# A nanobody against a Geodermatophilus universal stress protein

The target, a universal stress protein family member from Geodermatophilus: MRSTIVLVNDRPEGDAALRWGADHARRCGNDLQVVLVRADSPAAPEYSTPALRERVTERLVDAGLPHLLHAPEEDVVAQVDRLATAVGADLVVVPVRRRSPTVKLLVGSIAQRLILDAPCPVVAVKGLG

The starting nanobody: QVQLVESGGGLVQAGGSLRLSCTASGYTFSIFAMAWYRQAPGKERELVAAINSGGFTNYADSVKGRFTISRDNTKNTVSLQMDSLKPEDTAVYYCNAYGYSDSIRESKSFWGQGTQVTVSS

Predicted complex (target, then binder):
């Protein structure tokens, strides 16, 4: 059994990444390795992690999808690169944020580094809002 | 917590062989993947080989065909058979393991202290 890795924050693009990654893992018979990342928002970076963890767990349990959760490390890209190697990940799914309806996709440093460095394909998923 | 106990390092001449072993102990985590990394002086730590509980393996290009990773899931032991050793394989080799805890519902990675491998020309 292989794994699919998804980075999930508490923003709409995080939900989109989780849905996409979970649907993919189910179709492939993979488990889902979820790396919970901090929100960009300065309003509640630390307090969003426990609530996000509970929300993600509930959704994946309800979906009957085998999964494991990972708290973010200081260098999330290095964390994801090592995890992908260790579990034999088929894909890394990363949320990307759209700045505005008329502006091109905002690609943060994590997504850029993963696209360049990950040992497997990277799927960037943008939020639909 | 998980403790990783490494063995098998040493000094060997080029062309020789070594077998590294690492055992993960700690009944609070279920180990689902293990790996060997190495770090030469002045370089960043790099993957050598990894193996998951299902037997999927991954190797750095520089060691393919020369190194073989294997795992005993019942003992949480990972081994690295290193054949046709070259001076550029000289490094500290670190065992890495991933574990999941049902009680905290969280995964963690763990590292050994490292074992020196020196390949002389």
């Amino acid at each position: 059994m292989r794994s699919t890795i998804v980075l999930v924050n508490d923003r709409p693009e995080g939900d989109a990444a989780l849905r996409w990654g979970a649907d993919h893992a189910r179709r492939c018979g993979n488990d889902l390795q979820v790396v919970l990342v901090r929100a960009d928002s300065p309003a509640a970076p630390e307090y969003s992690t426990p609530a996000l963890r509970e929300r993600v767990t509930e959704r994946l349990v309800d979906a009957g999808l085998p999964h494991l959760l990972h708290a973010p490390e200081e260098d999330v890209v290095a964390q994801v690169d090592r995890l992908a190697t260790a579990v034999g990940a088929d894909l890394v799914v990363v949320p990307v944020r759209r700045r505005s309806p008329t502006v091109k996709l905002l690609v943060g440093s994590i997504a850029q580094r993963l696209i360049l460095d990950a040992p497997c394909p990277v799927v960037a998923v943008k939020g639909l809002g | 917590q998980v403790q990783l106990v490494e063995s098998g390092g040493g000094l060997v001449q080029a062309g020789g062989s070594l077998r590294l072993s690492c055992t993960a102990s700690g009944y609070t985590f279920s180990i689902f993947a293990m790996a060997w990394y190495r770090q030469a002086p002045g370089k960043e730590r790099e993957l050598v080989a990894a193996i998951n509980s299902g037997g999927f393996t991954n190797y750095a290009d520089s060691v393919k065909g020369r190194f073989t990773i294997s795992r005993d899931n019942t003992k949480n032991t990972v081994s690295l058979q290193m054949d046709s050793l070259k001076p550029e394989d000289t490094a500290v080799y670190y065992c890495n393991a991933y574990g999941y805890s049902d009680s905290i519902r969280e995964s963690k990675s763990f590292w050994g202290q490292g074992t020196q491998v020196t390949v002389s020309s």

The site spans the target's helical residues R82 to V87, the strand L68 to H70, and nearby R2 and R53. Every structure and binding outcome here is computed, not measured.

Numbering is sequential along each chain, with no antibody scheme. Mutations are always in the nanobody, and each variant is compared with the parent sequence, the best design so far.

## The three binding loops

Problem: What does A33S+E106K, in CDR1 and CDR3, do to the starting sequence?

Solution: It is predicted to bind far more weakly, with no reliable pose. A33 packs on target A86, and E106 forms a salt bridge with target R53. Lysine would turn that attraction into repulsion, though serine's polarity may also contribute.

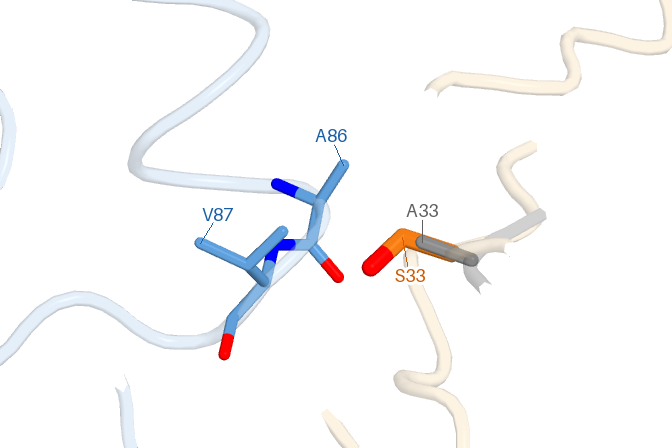
A33S overlaid on the parent pose near target A86 and V87, with the old side chain gray, the new orange and the target blue. In every panel, a dashed line is a polar contact in that particular model; some don't hold up in repeat predictions, and the text doesn't count them.

Problem: How does I51W+R105W, in CDR2 and CDR3, fare?

Solution: The calculation strongly disfavors it and cannot place it with confidence. I51 only grazes target A86, as R105 does target R53, T57 and L69. Such faint contacts explain little, though two tryptophans may be too bulky.

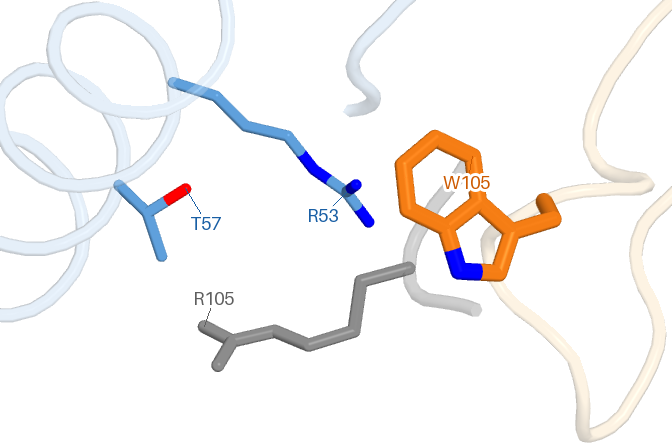
R105W overlaid on the parent pose near target R53 and T57.

Problem: What follows from A33W+Y98P+S107K?

Solution: Computed binding goes down sharply, leaving no dependable complex. In CDR3, Y98 packs on target L83 and A86 and hydrogen-bonds to the L83 backbone, while S107 bonds to the target L69 backbone. Proline removes the ring, lysine the hydroxyl, and tryptophan may crowd target A86.

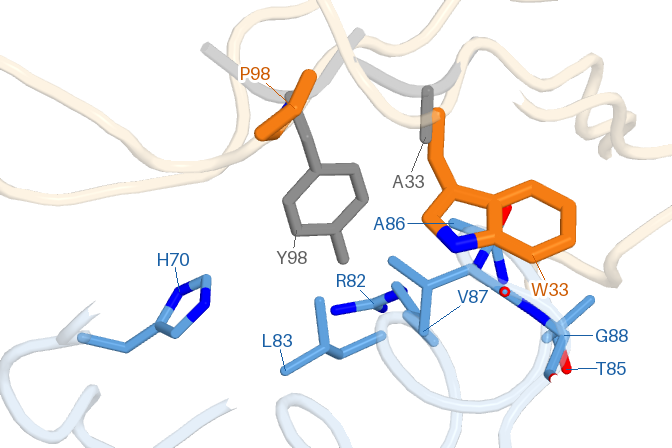
A33W and Y98P overlaid on the parent pose near target L83 and A86.

Problem: What is the effect of F56L+R105E+E106P?

Solution: Much weaker binding is predicted, and the pose is uncertain. In CDR2, F56 packs on target R2 and G88, and leucine lacks its flat aromatic face. Proline removes the salt bridge to target R53 and may distort CDR3; the adjacent new glutamate does not rescue the variant.

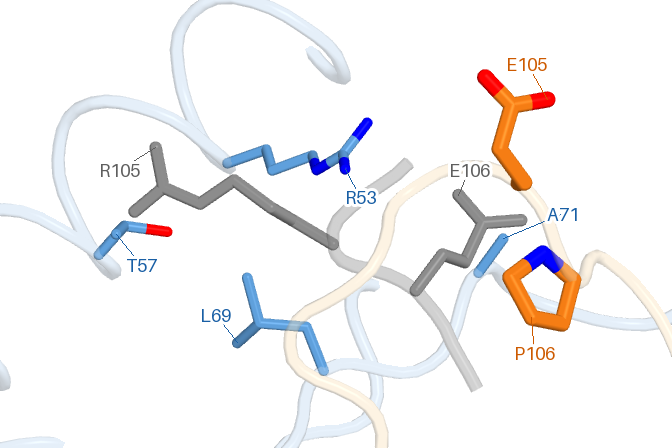
E106P and R105E overlaid on the parent pose near target R53 and A71.

Problem: How does N52Y+Y100W+S107G compare?

Solution: It is heavily disfavored by the calculation, with no clear docking. In CDR2, N52 hydrogen-bonds to the target V87 backbone, and in CDR3, Y100 packs on target L68. Larger rings may fit neither place, while glycine removes S107's hydroxyl and could loosen the loop.

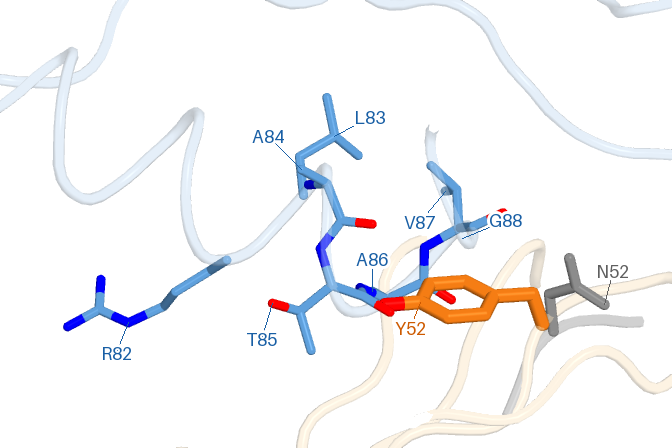
N52Y overlaid on the parent pose near target A86, V87 and G88.

## Between the target's strand and helix

Problem: What happens with N58F+S107A?

Solution: Computed binding goes down. In CDR2, F58 packs on target T85 as asparagine does. A107 keeps the backbone pairing with target L69 and the packing on H70, but lacks serine's additional hydrogen bond. Nanobody A50 also loses target T85, and F56 loses target R2. The missing hydroxyl may matter, but the mutations are not tested separately.

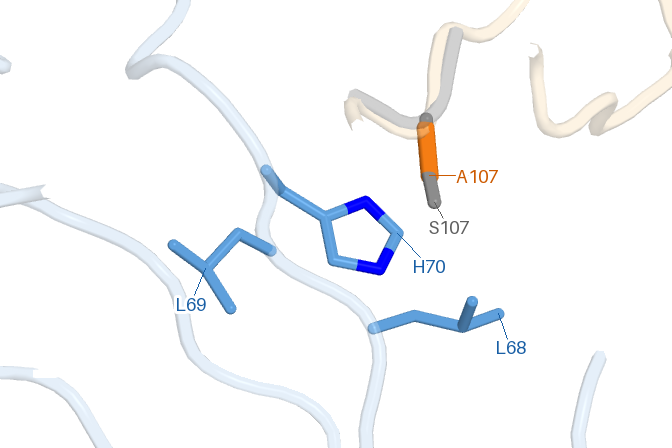
S107A beside target L68, L69 and H70.

Problem: What does F32L+T57P, in CDR1 and CDR2, do?

Solution: This variant is predicted to bind more tightly and becomes the parent sequence. Leucine keeps phenylalanine's packing on target L68 but lets go of V87. Position 57 has no steady contact before or after.

Nanobody N52 now packs on target V87, and both N52 and G54 hydrogen-bond to the target M1 backbone. The nanobody loses Y37's packing on target R82, A50's on T85, and Y98's hydrogen bond to L83. A smaller residue 32 or a stiffer CDR2 may let it settle differently.

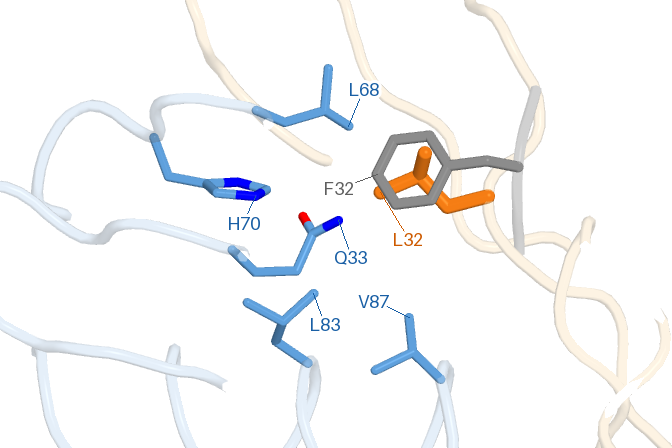
F32L near target L68 and V87.

Problem: What does L32R+Y98I+S107G do to this new parent?

Solution: Predicted binding falls steeply, and no convincing pose emerges. Arginine puts a charge by hydrophobic target L68, and isoleucine replaces the ring packed on target R82, L83 and A86. S107 now only brushes target H70 and E73, so the other two mutations seem likelier causes.

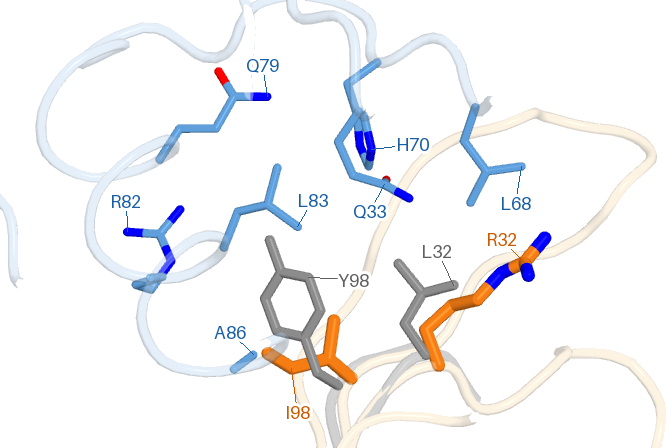
Y98I and L32R overlaid on the parent pose near target L68, R82, L83 and A86.

Problem: How does A50L+I51L+F56I, all in CDR2, fare?

Solution: The calculation disfavors it by a wide margin and leaves its placement unresolved. A50 skims target T85 and A86, where leucine may lack room, and I51 has no steady contact. Isoleucine removes the aromatic face that F56 presents to target R2.

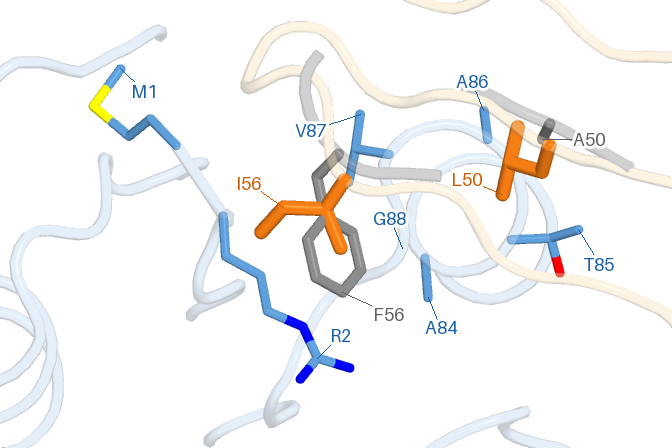
A50L and F56I overlaid on the parent pose near target R2, T85 and A86.

Problem: What results from N58S+Y98F+Y100R?

Solution: It is predicted to bind much more weakly, without a trustworthy pose. N58 packs on target G88, and serine is shorter. Y100 now lies along target L68, L69 and H70 and hydrogen-bonds to the L69 backbone, a fit flexible arginine may not reproduce. Y98F removes only a hydroxyl, but its own effect is unknown.

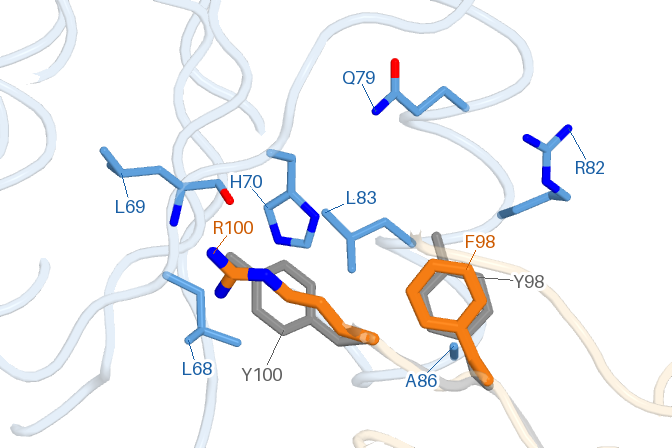
Y98F and Y100R overlaid on the parent pose near target L68 to H70 and L83.

Problem: What comes of A33E+N52S+N58L?

Solution: Computed binding drops a long way, and the docking is unreliable. Glutamate brings bulk and charge against target A86. Serine may be too short for N52's hydrogen bonds to the target M1 and V87 backbones, and leucine replaces a polar amide beside target G88.

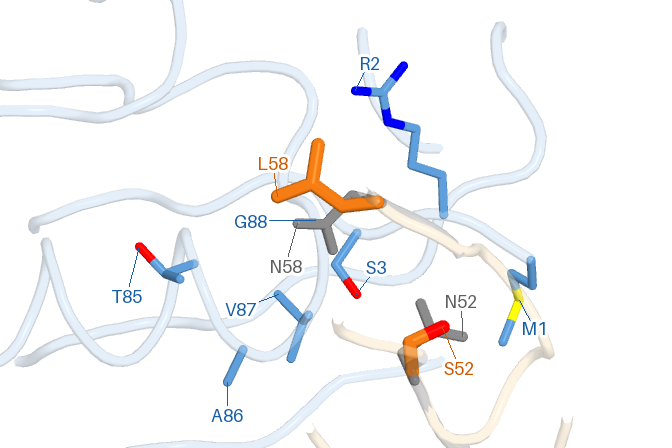
N58L and N52S overlaid on the parent pose near target M1, V87 and G88.

Problem: How does F56T+Y98T+R105N perform?

Solution: The variant is strongly disfavored by the calculation, which settles on no firm pose. Two packing rings become small threonines. R105, despite its like charge near target R53, packs on target R53, L69 and H70 and pairs backbones with A71. Asparagine removes the repulsion but probably much of the packing too.

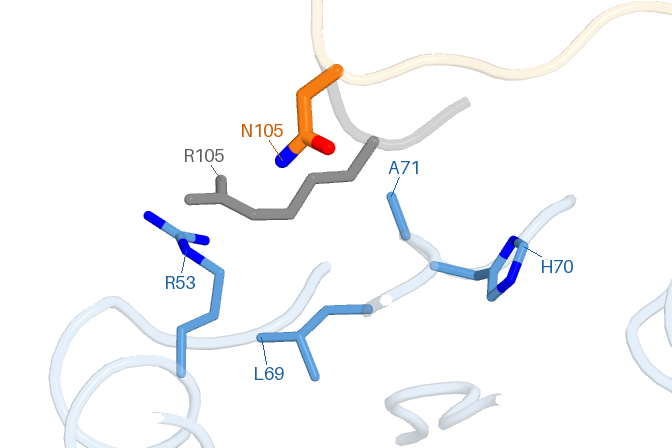
R105N overlaid on the parent pose near target R53 and L69 to A71.

## The target's N-terminus and strands

Problem: What does F29Y+S53R+G54Y, in CDR1 and CDR2, change?

Solution: Computed binding goes up, and this becomes the parent sequence. Nanobody position 53, previously without a steady partner, now forms a salt bridge with target D31. Y54 trades glycine's backbone bond to target M1 for packing on M1 and D31, plus a hydrogen bond to D31. Position 29 stays out of steady contact. Pairing the acidic group with a cation and a donor plausibly explains the gain, though no mutation is isolated.

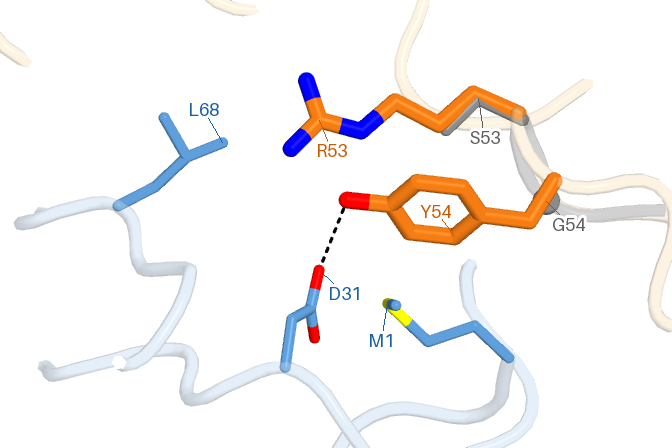
G54Y and S53R beside target M1 and D31.

Problem: What is the effect of A50F+Y100S on this parent?

Solution: Far weaker binding is predicted, with the pose in doubt. Serine cannot cover target L68 to H70 as tyrosine does, and phenylalanine may crowd target T85 and A86.

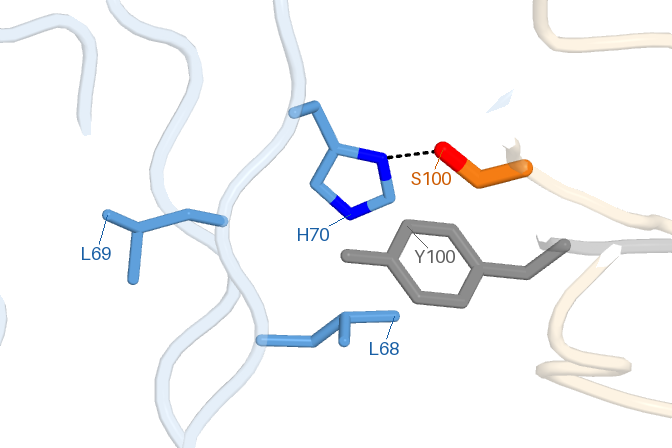
Y100S beside target L68, L69 and H70.

Problem: How does A50W+R53Y+F56E compare?

Solution: Computed binding goes down greatly, and no credible complex forms. Tyrosine cannot keep the salt bridge to target D31, and tryptophan again enlarges position 50. Glutamate could in principle pair with target R2, but it sacrifices F56's ring and does not save this combination.

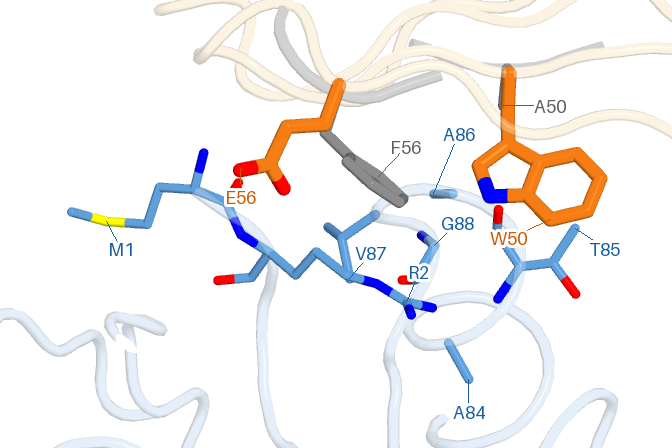
A50W and F56E overlaid on the parent pose near target R2, T85 and A86.

## The middle of CDR3

Problem: What does D102P+I104L do?

Solution: Predicted binding is essentially unchanged, so the parent sequence stays. Position 102 has no steady contact either way, and leucine grazes target A71 just as isoleucine does. These peripheral positions appear to tolerate the swaps.

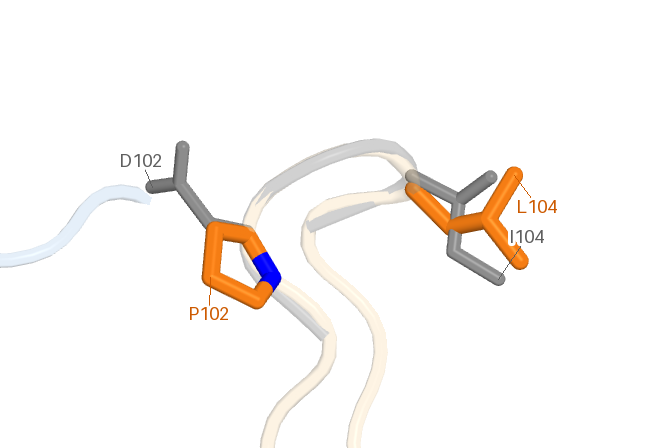
I104L and D102P, with no target residue close enough to draw.

## What this target wants

The best design carries F29Y+F32L+S53R+G54Y+T57P. It has a confidently modelled interface and is predicted to bind far more tightly than the start.

Its sequence: QVQLVESGGGLVQAGGSLRLSCTASGYTYSILAMAWYRQAPGKERELVAAINRYGFPNYADSVKGRFTISRDNTKNTVSLQMDSLKPEDTAVYYCNAYGYSDSIRESKSFWGQGTQVTVSS

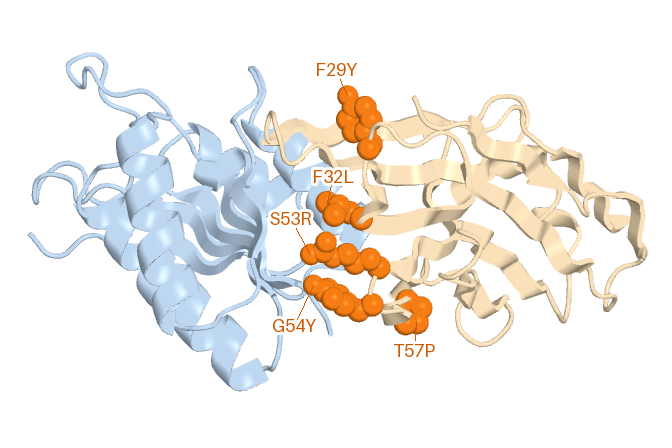
The final complex, with the target pale blue, the nanobody pale orange and side chains that differ from the start as orange spheres.

The predictions favor aromatic nanobody residues at three places: Y98 on the target's R82, L83 and A86, Y100 along its L68 to H70 strand, and F56 against its R2. They favor compact hydrophobic packing, with L32 on target L68, A33 on A86 and framework L47 on T85. Near the target's N-terminus, they favor N52 bonding to the M1 backbone, with a positive residue at nanobody 53 and a hydrogen-bonding ring at 54 to meet target D31. Nanobody N58 rests on target G88, and R105's long side chain packs by the strand despite a nearby like charge.

The calculations disfavor variants that enlarge nanobody positions 33 or 50, put charge at 32 or 33, or replace N52, F56, Y98 or Y100. Because every variant combines mutations, these preferences are inferences from groups of changes.